Mutating an antibody Fv against a Sphingomonas PqqD family protein

Target, the PqqD family protein: MEHVEASKLMVRRGAGLIEAEVDGEMVGLHIQNGTCYSFNSTAAAIWKLVEDEKTLAEICAVLSDDFEIEADECEADVRVLLDDLASDGLVVLSAA

Starting Fv: VH: EVQLLESGPELVRLGASVKVSCKASGYTDTLFLFYWVKQSHGKSLEWIGYIFNAMRYTSYNQKFKGKATLTVDKSSSTAFMHLNSLTSEDSAVYYCARQRASFGGHSRVRYWGQGTSVTVSS VL: DIVMTQAAPSVPVTPGESVSISCRSSKSVINENGITALYWFLQRPGQSPQLLIYRLSRRASGVPDRFSGSGSGTAFTLRISKVEAEDVGVYYCMQRLELPKTFGGGTKLDVK

Computed backbone of the complex, before any changes:
Amino acid sequence: MEHVEASKLMVRRGAGLIEAEVDGEMVGLHIQNGTCYSFNSTAAAIWKLVEDEKTLAEICAVLSDDFEIEADECEADVRVLLDDLASDGLVVLSAA
Amino acid sequence: EVQLLESGPELVRLGASVKVSCKASGYTDTLFLFYWVKQSHGKSLEWIGYIFNAMRYTSYNQKFKGKATLTVDKSSSTAFMHLNSLTSEDSAVYYCARQRASFGGHSRVRYWGQGTSVTVSS
Amino acid sequence: DIVMTQAAPSVPVTPGESVSISCRSSKSVINENGITALYWFLQRPGQSPQLLIYRLSRRASGVPDRFSGSGSGTAFTLRISKVEAEDVGVYYCMQRLELPKTFGGGTKLDVK
């Protein structure tokens, strides 16, 4: 986990996830690592937001407004989710 | 908690077919990704392939294409592996396994069946 | 296919001693985020494999601190400090960077 500031942490999608909606739930299969994933509402929202590359600050701005949570709590939660996604190659994290 | 129960030992004839089952019990829904691993006596583990029913997707190790066919019965939460044209090289213990990750909870659960011994007699 | 090699088929050890088990891959197993897709499994006699270490160095739930993983992109080590009698079994490395998933040949820990 890097201590890169939210305005400088860039997030883009990695390759290889195919996604579907099943009974209102977002699910995905990462073809290369052979693992299926379920996405909670926050993870699904992040996935949608990073269709185009975004900073962590941009992601948190949208999510804190949409989910009515405090900005610093949102950033902490989103960092945890991004690390999970990055560990399996679903997103790619870089410093601007 | 999901448990995986495989079918019992099989003694089969050279050239025949066998179907190994792997039943998931406990929490069951549409996220059925099962993969299979072969362990020949005294040899390492070999990954066979996986089936993900929710997207009608299968992937096979090229070594097992034409030998193994993976299917799933959603109503019984049971995965199947069909092995055809059996030879002595197919005698092994076959494991089914399931992995699921959920984002937002750090859940990384791996379940293995107990293994099914397949013995091909000449 | 990525070939995983465990050069030692067995390693003898006395309870209370430490041991290292080596694994090598034919190419780097590091993903785009710098995460090493290298896993260690233990298969105890008569049992199915169980996960010990994921992503090079992270212990699976319930795995004691005496197990640790380390390595580079192609050379990996599982270290077991203060070996106990229940640590007997065969240890396998596995890569999950790309399909097919591939395992090392296994290293039997021969606890004396």
């Amino acid at each position: 986990m890097e201590h890169v500031e939210a305005s400088k942490l860039m997030v883009r999608r990695g390759a290889g996830l195919i996604e579907a909606e099943v009974d209102g739930e977002m699910v995905g299969l990462h073809i290369q690592n052979g693992t299926c994933y379920s996405f909670n509402s926050t993870a699904a929202a992040i996935w949608k937001l990073v269709e185009d590359e975004k900073t962590l600050a941009e992601i948190c701005a949208v999510l804190s407004d949409d989910f009515e949570i405090e900005a610093d709590e949102c950033e902490a939660d989103v960092r945890v989710l991004l690390d999970d996604l990055a560990s399996d190659g679903l997103v790619v994290l870089s410093a601007a | 908690e999901v448990q995986l129960l495989e079918s019992g030992p099989e003694l089969v004839r050279l050239g025949a077919s066998v179907k190994v089952s792997c039943k998931a019990s406990g929490y069951t829904d549409t996220l059925f990704l099962f993969y299979w691993v072969k362990q020949s006596h005294g040899k390492s583990l070999e990954w066979i392939g996986y089936i993900f029913n929710a997207m009608r997707y299968t992937s096979y190790n090229q070594k097992f294409k034409g030998k193994a066919t993976l299917t799933v019965d959603k109503s019984s939460s049971t995965a199947f592996m069909h092995l055809n044209s059996l030879t002595s090289e197919d005698s092994a213990v076959y494991y089914c396994a399931r992995q699921r990750a959920s984002f937002g909870g750090h859940s990384r659960v791996r379940y293995w069946g107990q293994g099914t011994s397949v013995t091909v007699s000449s | 296919d990525i070939v995983m090699t465990q050069a030692a088929p067995s390693v003898p050890v006395t309870p209370g001693e430490s041991v290292s088990i080596s694994c090598r891959s034919s190419k780097s197993v590091i993903n785009e985020n710098g995460i090493t897709a290298l896993y260690w499994f233990l298969q105890r006699p008569g049992q199915s494999p169980q996960l010990l270490i994921y992503r090079l160095s992270r212990r699976a739930s319930g795995v004691p601190d005496r197990f640790s993983g380390s390595g580079s992109g192609t050379a990996f080590t599982l270290r077991i400090s203060k070996v106990e009698a229940e640590d007997v079994g065969v240890y396998y490395c596995m890569q999950r960077l790309e399909l097919p998933k591939t395992f090392g040949g296994g290293t039997k820990l021969d606890v004396k």

The site spanned strands carrying Ile18, Leu29, Cys36 and Tyr37, a loop from Ile31 to Asn33, and a helix from Asp83 to Asp88. Binder residues are marked HC (heavy chain) or LC (light chain) and numbered sequentially along each chain; unmarked residues are the target's. All structures and changes in binding were computed, not measured.

Variant 1 combined HC Phe52 to Trp, HC Gly104 to Pro, LC Glu32 to Asp and LC Glu98 to Met. HC Phe52 had contacted Leu29 and Cys36, LC Glu32 had paired with Arg12, and the others were peripheral. The set was predicted to be neutral and was dropped. The tryptophan added Ile18, Val27 and Gly28 and the proline met Tyr37, Leu85 and Leu90, but the shorter aspartate lost its salt bridge. Gains and losses may have cancelled.

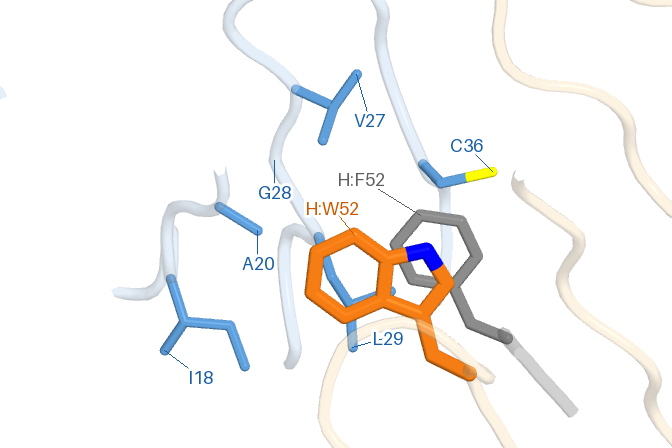
HC Phe52 to Trp near Ile18, Val27, Leu29 and Cys36, with the old side chain gray, the new one orange and target residues blue. Here and below, any dashes link polar atoms that lie close in one sampled model; a bond that most other predictions lack is treated as absent in the text.

Variant 2 made HC Met55 to Pro, HC Arg100 to Phe, HC Phe103 to Asp and LC Leu99 to Val. HC Met55 had covered Ile18 to Ala20, HC Phe103 had lain among Tyr37, Phe39, Leu85 and Leu90, LC Leu99 had touched Gln32, and HC Arg100 was marginal. The combination was predicted to be deleterious, with no reliable pose. Placing a charge in a hydrophobic pocket was one possible cause.

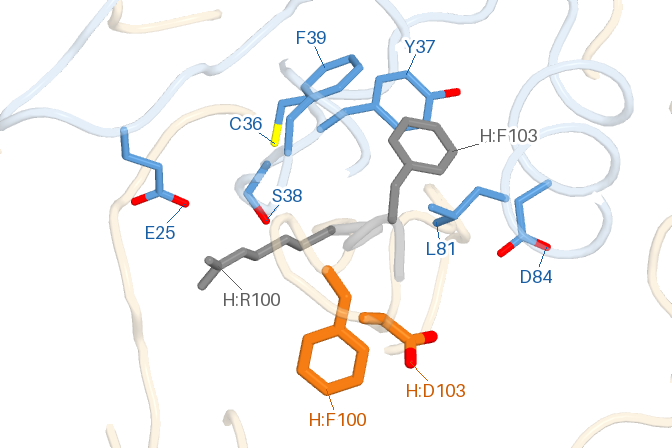
HC Phe103 to Asp and HC Arg100 to Phe, overlaid on the earlier pose near Cys36, Tyr37 and Phe39.

Variant 3 introduced HC Leu31 to Val, HC Leu33 to Val, LC Ile35 to Tyr and LC Leu99 to Pro. The old residues had touched, respectively, Val27, Thr35 and Cys36, Ser87, and Gln32. Predicted to be beneficial, this became the running best. The valines picked up Val22 and Gly34, the proline kept Gln32, and the tyrosine lay along the helix, hydrogen-bonding to Asp83. Wider helix coverage may have helped, but no mutation was isolated.

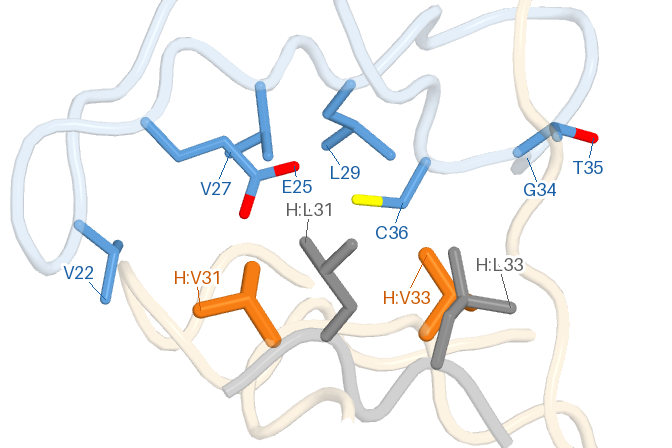
HC Leu33 to Val and HC Leu31 to Val near Val22, Val27, Gly34 and Cys36.

Variant 4, HC Tyr50 to Leu, replaced a ring that contacted Leu29 and Gly34 and hydrogen-bonded to the Ile31 backbone. The predicted effect was neutral, so tyrosine stayed. Leucine kept only Gly34, suggesting that the hydrogen bond was dispensable.

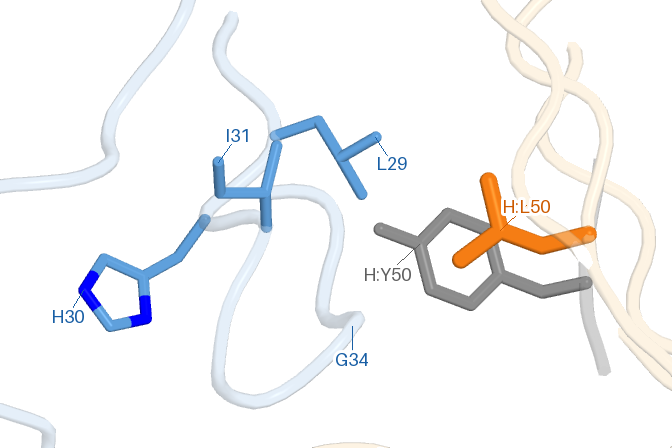
HC Tyr50 to Leu beside Leu29, Ile31 and Gly34.

Variant 5 changed HC Met55 to Leu, at a position touching Ile18 and Ala20. It was predicted to be beneficial and was carried forward. Leucine touched only Ala20, while elsewhere LC Arg58 gained a salt bridge to Asp83. The local contacts did not explain the gain, though leucine has less flexibility to lose on binding.

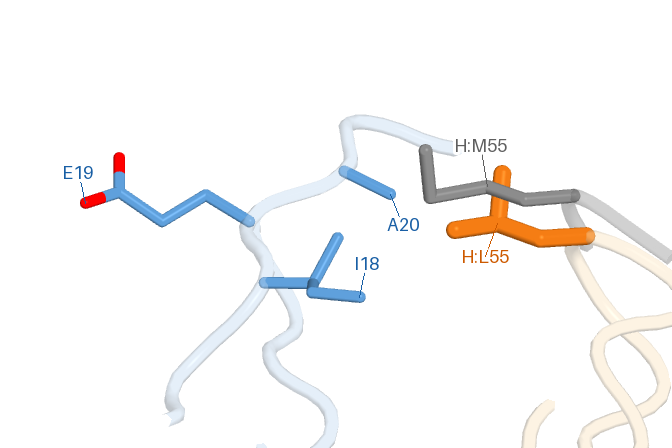
HC Met55 to Leu beside Ile18, Glu19 and Ala20.

Variant 6 joined HC Phe52 to Leu, HC Leu55 to Phe, LC Arg58 to Tyr and LC Arg96 to Lys. The HC pair had contacted Leu29, Cys36 and Ala20; the arginines had paired with Asp83 and Asp88, respectively. The prediction was strongly deleterious, and no dependable pose emerged. Disturbing strand packing and helix salt bridges together may have been too much.

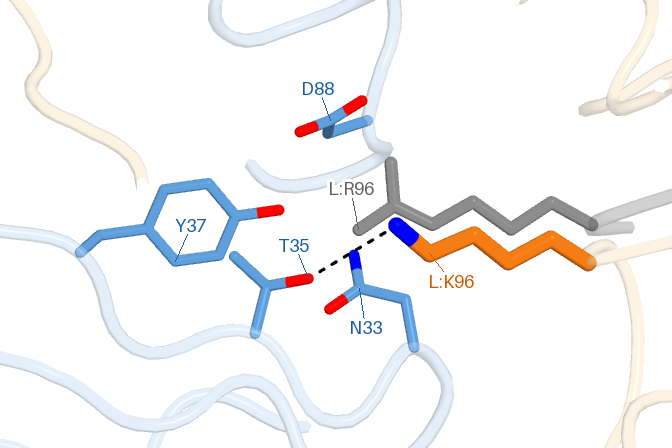
LC Arg96 to Lys near Asn33, Thr35 and Asp88.

Variant 7, LC Lys101 to Phe, removed a hydrogen bond to the Asn33 backbone. It was predicted to be beneficial and became the running best. The ring rested against Gln32, Asn33 and Gly34, probably covering this loop better than a flexible, charged chain could.

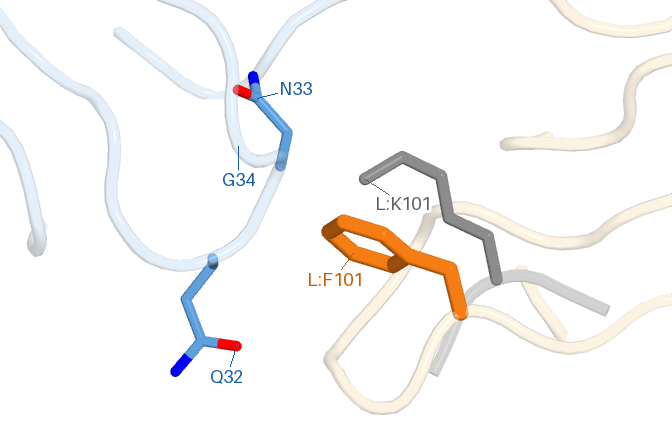
LC Lys101 to Phe beside Gln32, Asn33 and Gly34.

Variant 8 made LC Arg96 to Gln, where arginine now hydrogen-bonded to Thr35 and the Asn33 backbone. This was predicted to be neutral and was not kept. Glutamine retained the Asn33 bond, so the charge seemed unnecessary.

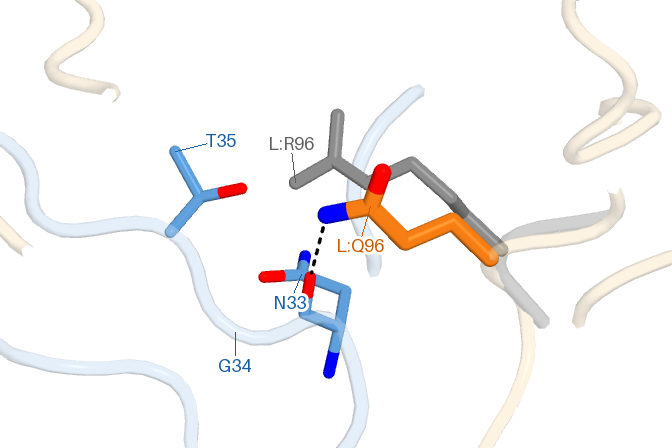
LC Arg96 to Gln near Asn33, Gly34 and Thr35.

Variant 9, HC Val31 to Trp, enlarged a residue touching Val22 and Val27. The change was neutral in the prediction, and valine remained. Tryptophan added Cys36, Tyr37 and Ser38, but the loss of a salt bridge between HC Arg100 and Glu25 may have offset this.

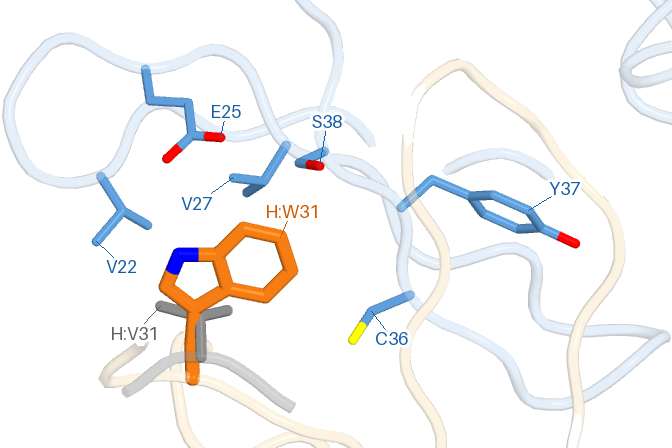
HC Val31 to Trp among Val22, Glu25, Val27 and Cys36.

Variant 10 paired HC Leu55 to Tyr with LC Asn33 to Glu. The leucine had touched Ala20, and the asparagine had hydrogen-bonded to the backbones of Ala86, Val91 and Leu93. The pair was predicted to be strongly deleterious and could not be placed confidently. Glutamate cannot donate hydrogen bonds as an amide does, although the bulkier tyrosine could also have been responsible.

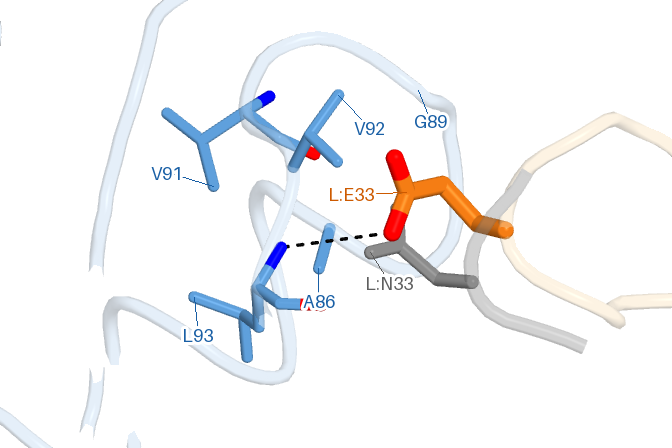
LC Asn33 to Glu near Ala86, Val91 and Leu93.

Variant 11, HC Tyr50 to His, revisited the contact with Leu29, Ile31 and Gly34. A strongly deleterious effect was predicted. Histidine kept only Leu29, and HC Tyr35 lost a bond to the Asn33 backbone. Since leucine had been tolerated, the likely problem was a polar ring that left Gly34 uncovered.

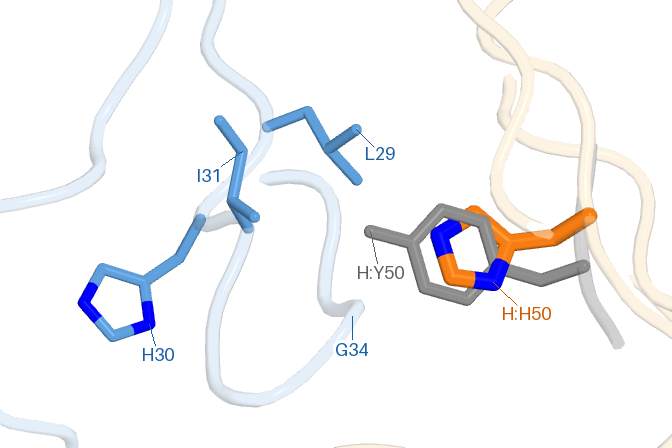
HC Tyr50 to His beside Leu29, Ile31 and Gly34.

Variant 12 comprised HC Gly104 to Ser, LC Leu97 to Phe, LC Pro99 to Val and LC Phe101 to Asn. The first two positions only grazed the target; the others covered Gln32 to Gly34. Together they were predicted to be strongly deleterious. The valine made a backbone hydrogen bond with Gln32, but the asparagine scarcely reached the loop. Losing the aromatic cover was a plausible cause, though not isolated.

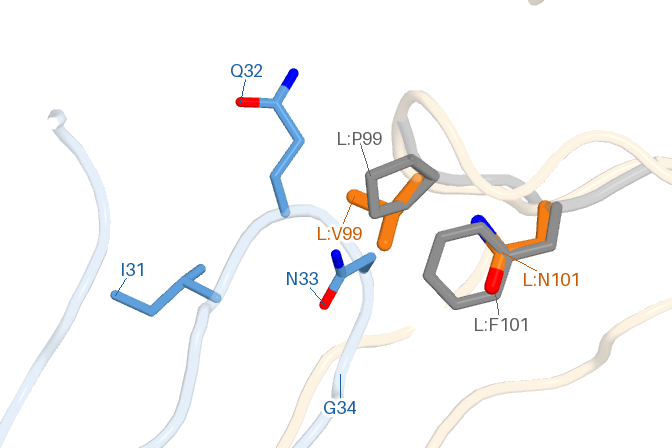
LC Phe101 to Asn and LC Pro99 to Val near Gln32, Asn33 and Gly34.

Variant 13, HC Tyr50 to Trp, put a larger ring where tyrosine met Leu29, Ile31 and Gly34. It was predicted to be deleterious. Tryptophan touched all three but lacked the hydrogen bond, and LC Phe101 lost Gln32 and Gly34, which suggested crowding.

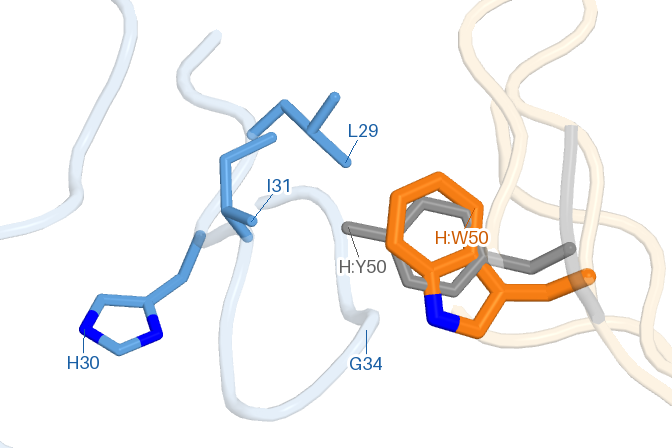
HC Tyr50 to Trp beside Leu29, Ile31 and Gly34.

Variant 14 made HC Phe52 to Leu alone, at the contact with Leu29 and Cys36. The prediction was deleterious. Leucine kept both partners, so the contacts explained little; a flat ring may fit this strand surface more closely.

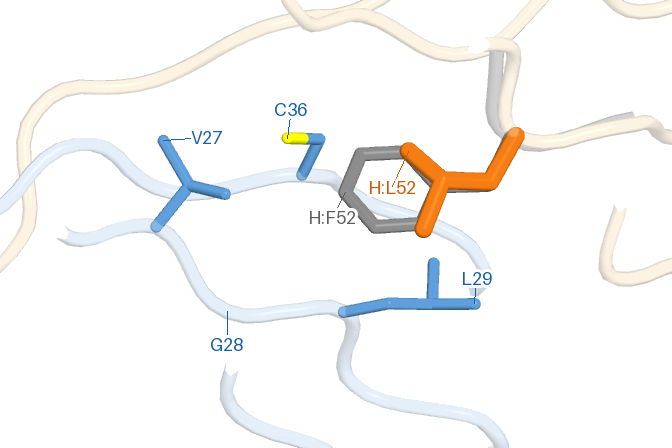
HC Phe52 to Leu near Val27, Leu29 and Cys36.

Variant 15 combined HC Phe32 to Trp, HC Tyr35 to Phe, HC Arg100 to Asn and LC Tyr35 to Ser. HC Phe32 was peripheral, HC Tyr35 had bonded to the Asn33 and Gly34 backbones, HC Arg100 to Glu25, and LC Tyr35 to Asp83. The set was predicted to be deleterious. Those bonds vanished, as did backbone pairing of the HC with Cys36 and Ser38. One new serine bond to Ser87 apparently could not compensate.

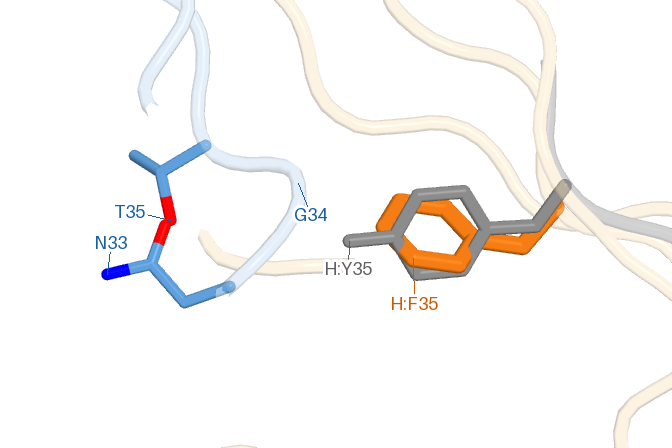
HC Tyr35 to Phe near Asn33, Gly34 and Thr35.

Variant 16 was HC Gly104 to Pro alone, where glycine had only skimmed Leu81, Asp84 and Leu85. Predicted to be beneficial, it became the running best. Proline settled among Tyr37, Phe39, Leu85 and Leu90, probably filling this hydrophobic pocket while stiffening the binder's loop. The other mutations in variant 1 may have masked this gain.

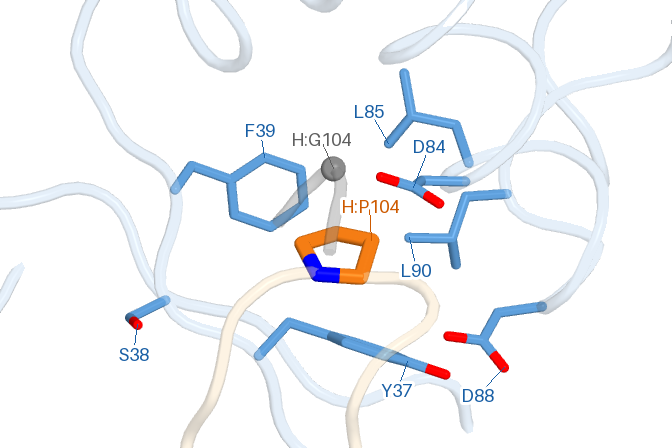
HC Gly104 to Pro among Tyr37, Phe39, Leu85 and Leu90.

Variant 17 paired HC Phe103 to Glu with LC Arg96 to Gln. The phenylalanine now lay outside the pocket, against Asn40, Ala43 and Leu81, and the arginine bonded to Asn33, Gly34 and Thr35. The pair was predicted to be beneficial and was kept. Glutamate made little contact, glutamine held the Asn33 backbone, and HC Arg108 gained a salt bridge to Asp88. With proline in the pocket, HC position 103 may have been free to turn polar, unlike in variant 2. Glutamine's earlier neutrality hinted at a role for glutamate, but that test used a different background.

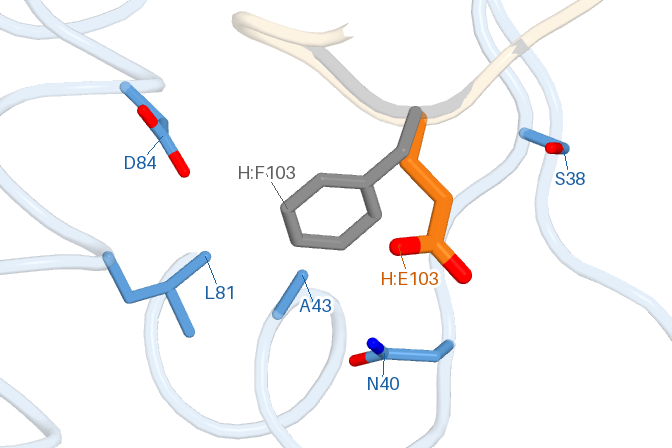
HC Phe103 to Glu near Ser38, Asn40, Ala43 and Leu81.

Variant 17 was the overall best, predicted to bind far better than the start, with a confidently modelled interface. It carried HC Val31, Val33, Leu55, Glu103 and Pro104, and LC Tyr35, Gln96, Pro99 and Phe101.

Final Fv: VH: EVQLLESGPELVRLGASVKVSCKASGYTDTVFVFYWVKQSHGKSLEWIGYIFNALRYTSYNQKFKGKATLTVDKSSSTAFMHLNSLTSEDSAVYYCARQRASEPGHSRVRYWGQGTSVTVSS VL: DIVMTQAAPSVPVTPGESVSISCRSSKSVINENGYTALYWFLQRPGQSPQLLIYRLSRRASGVPDRFSGSGSGTAFTLRISKVEAEDVGVYYCMQQLEPPFTFGGGTKLDVK

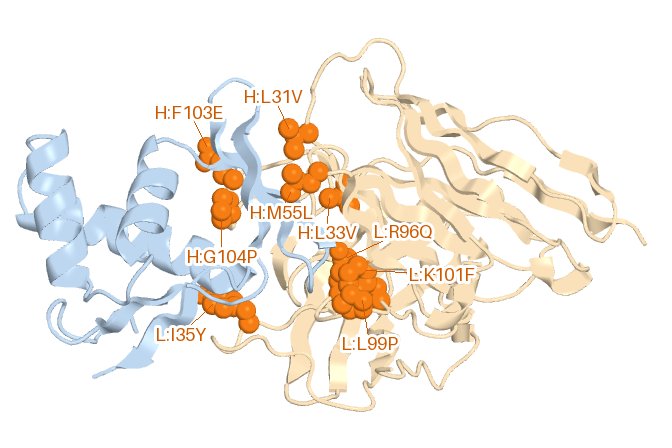
The final complex, with the target pale blue, the binder pale orange and side chains differing from the start as orange spheres.

The predictions favored hydrophobic cover of three target surfaces: HC Pro104 in the pocket of Tyr37, Phe39, Leu85 and Leu90; LC Phe101 over Gln32 to Gly34; and HC Tyr50, HC Phe52 and HC Leu55 across the strands around Leu29 and Ala20. HC position 50 accepted tyrosine or leucine, but polar histidine and bulky tryptophan were disfavored, as was leucine in place of the ring at HC 52. Extra bulk at HC 31 brought no benefit.

Polar contacts completed the modelled interface: HC Tyr35 and LC Asn33 bonded to target backbone, LC Tyr35 to Asp83, and HC Arg108 and LC Arg55 to Asp88, while an uncharged amide sufficed at LC 96. The predictions favored preserving these, and cautioned against an acid at LC 33, an aromatic at HC 55 or a charge in the hydrophobic pocket, though those were tested only alongside other mutations.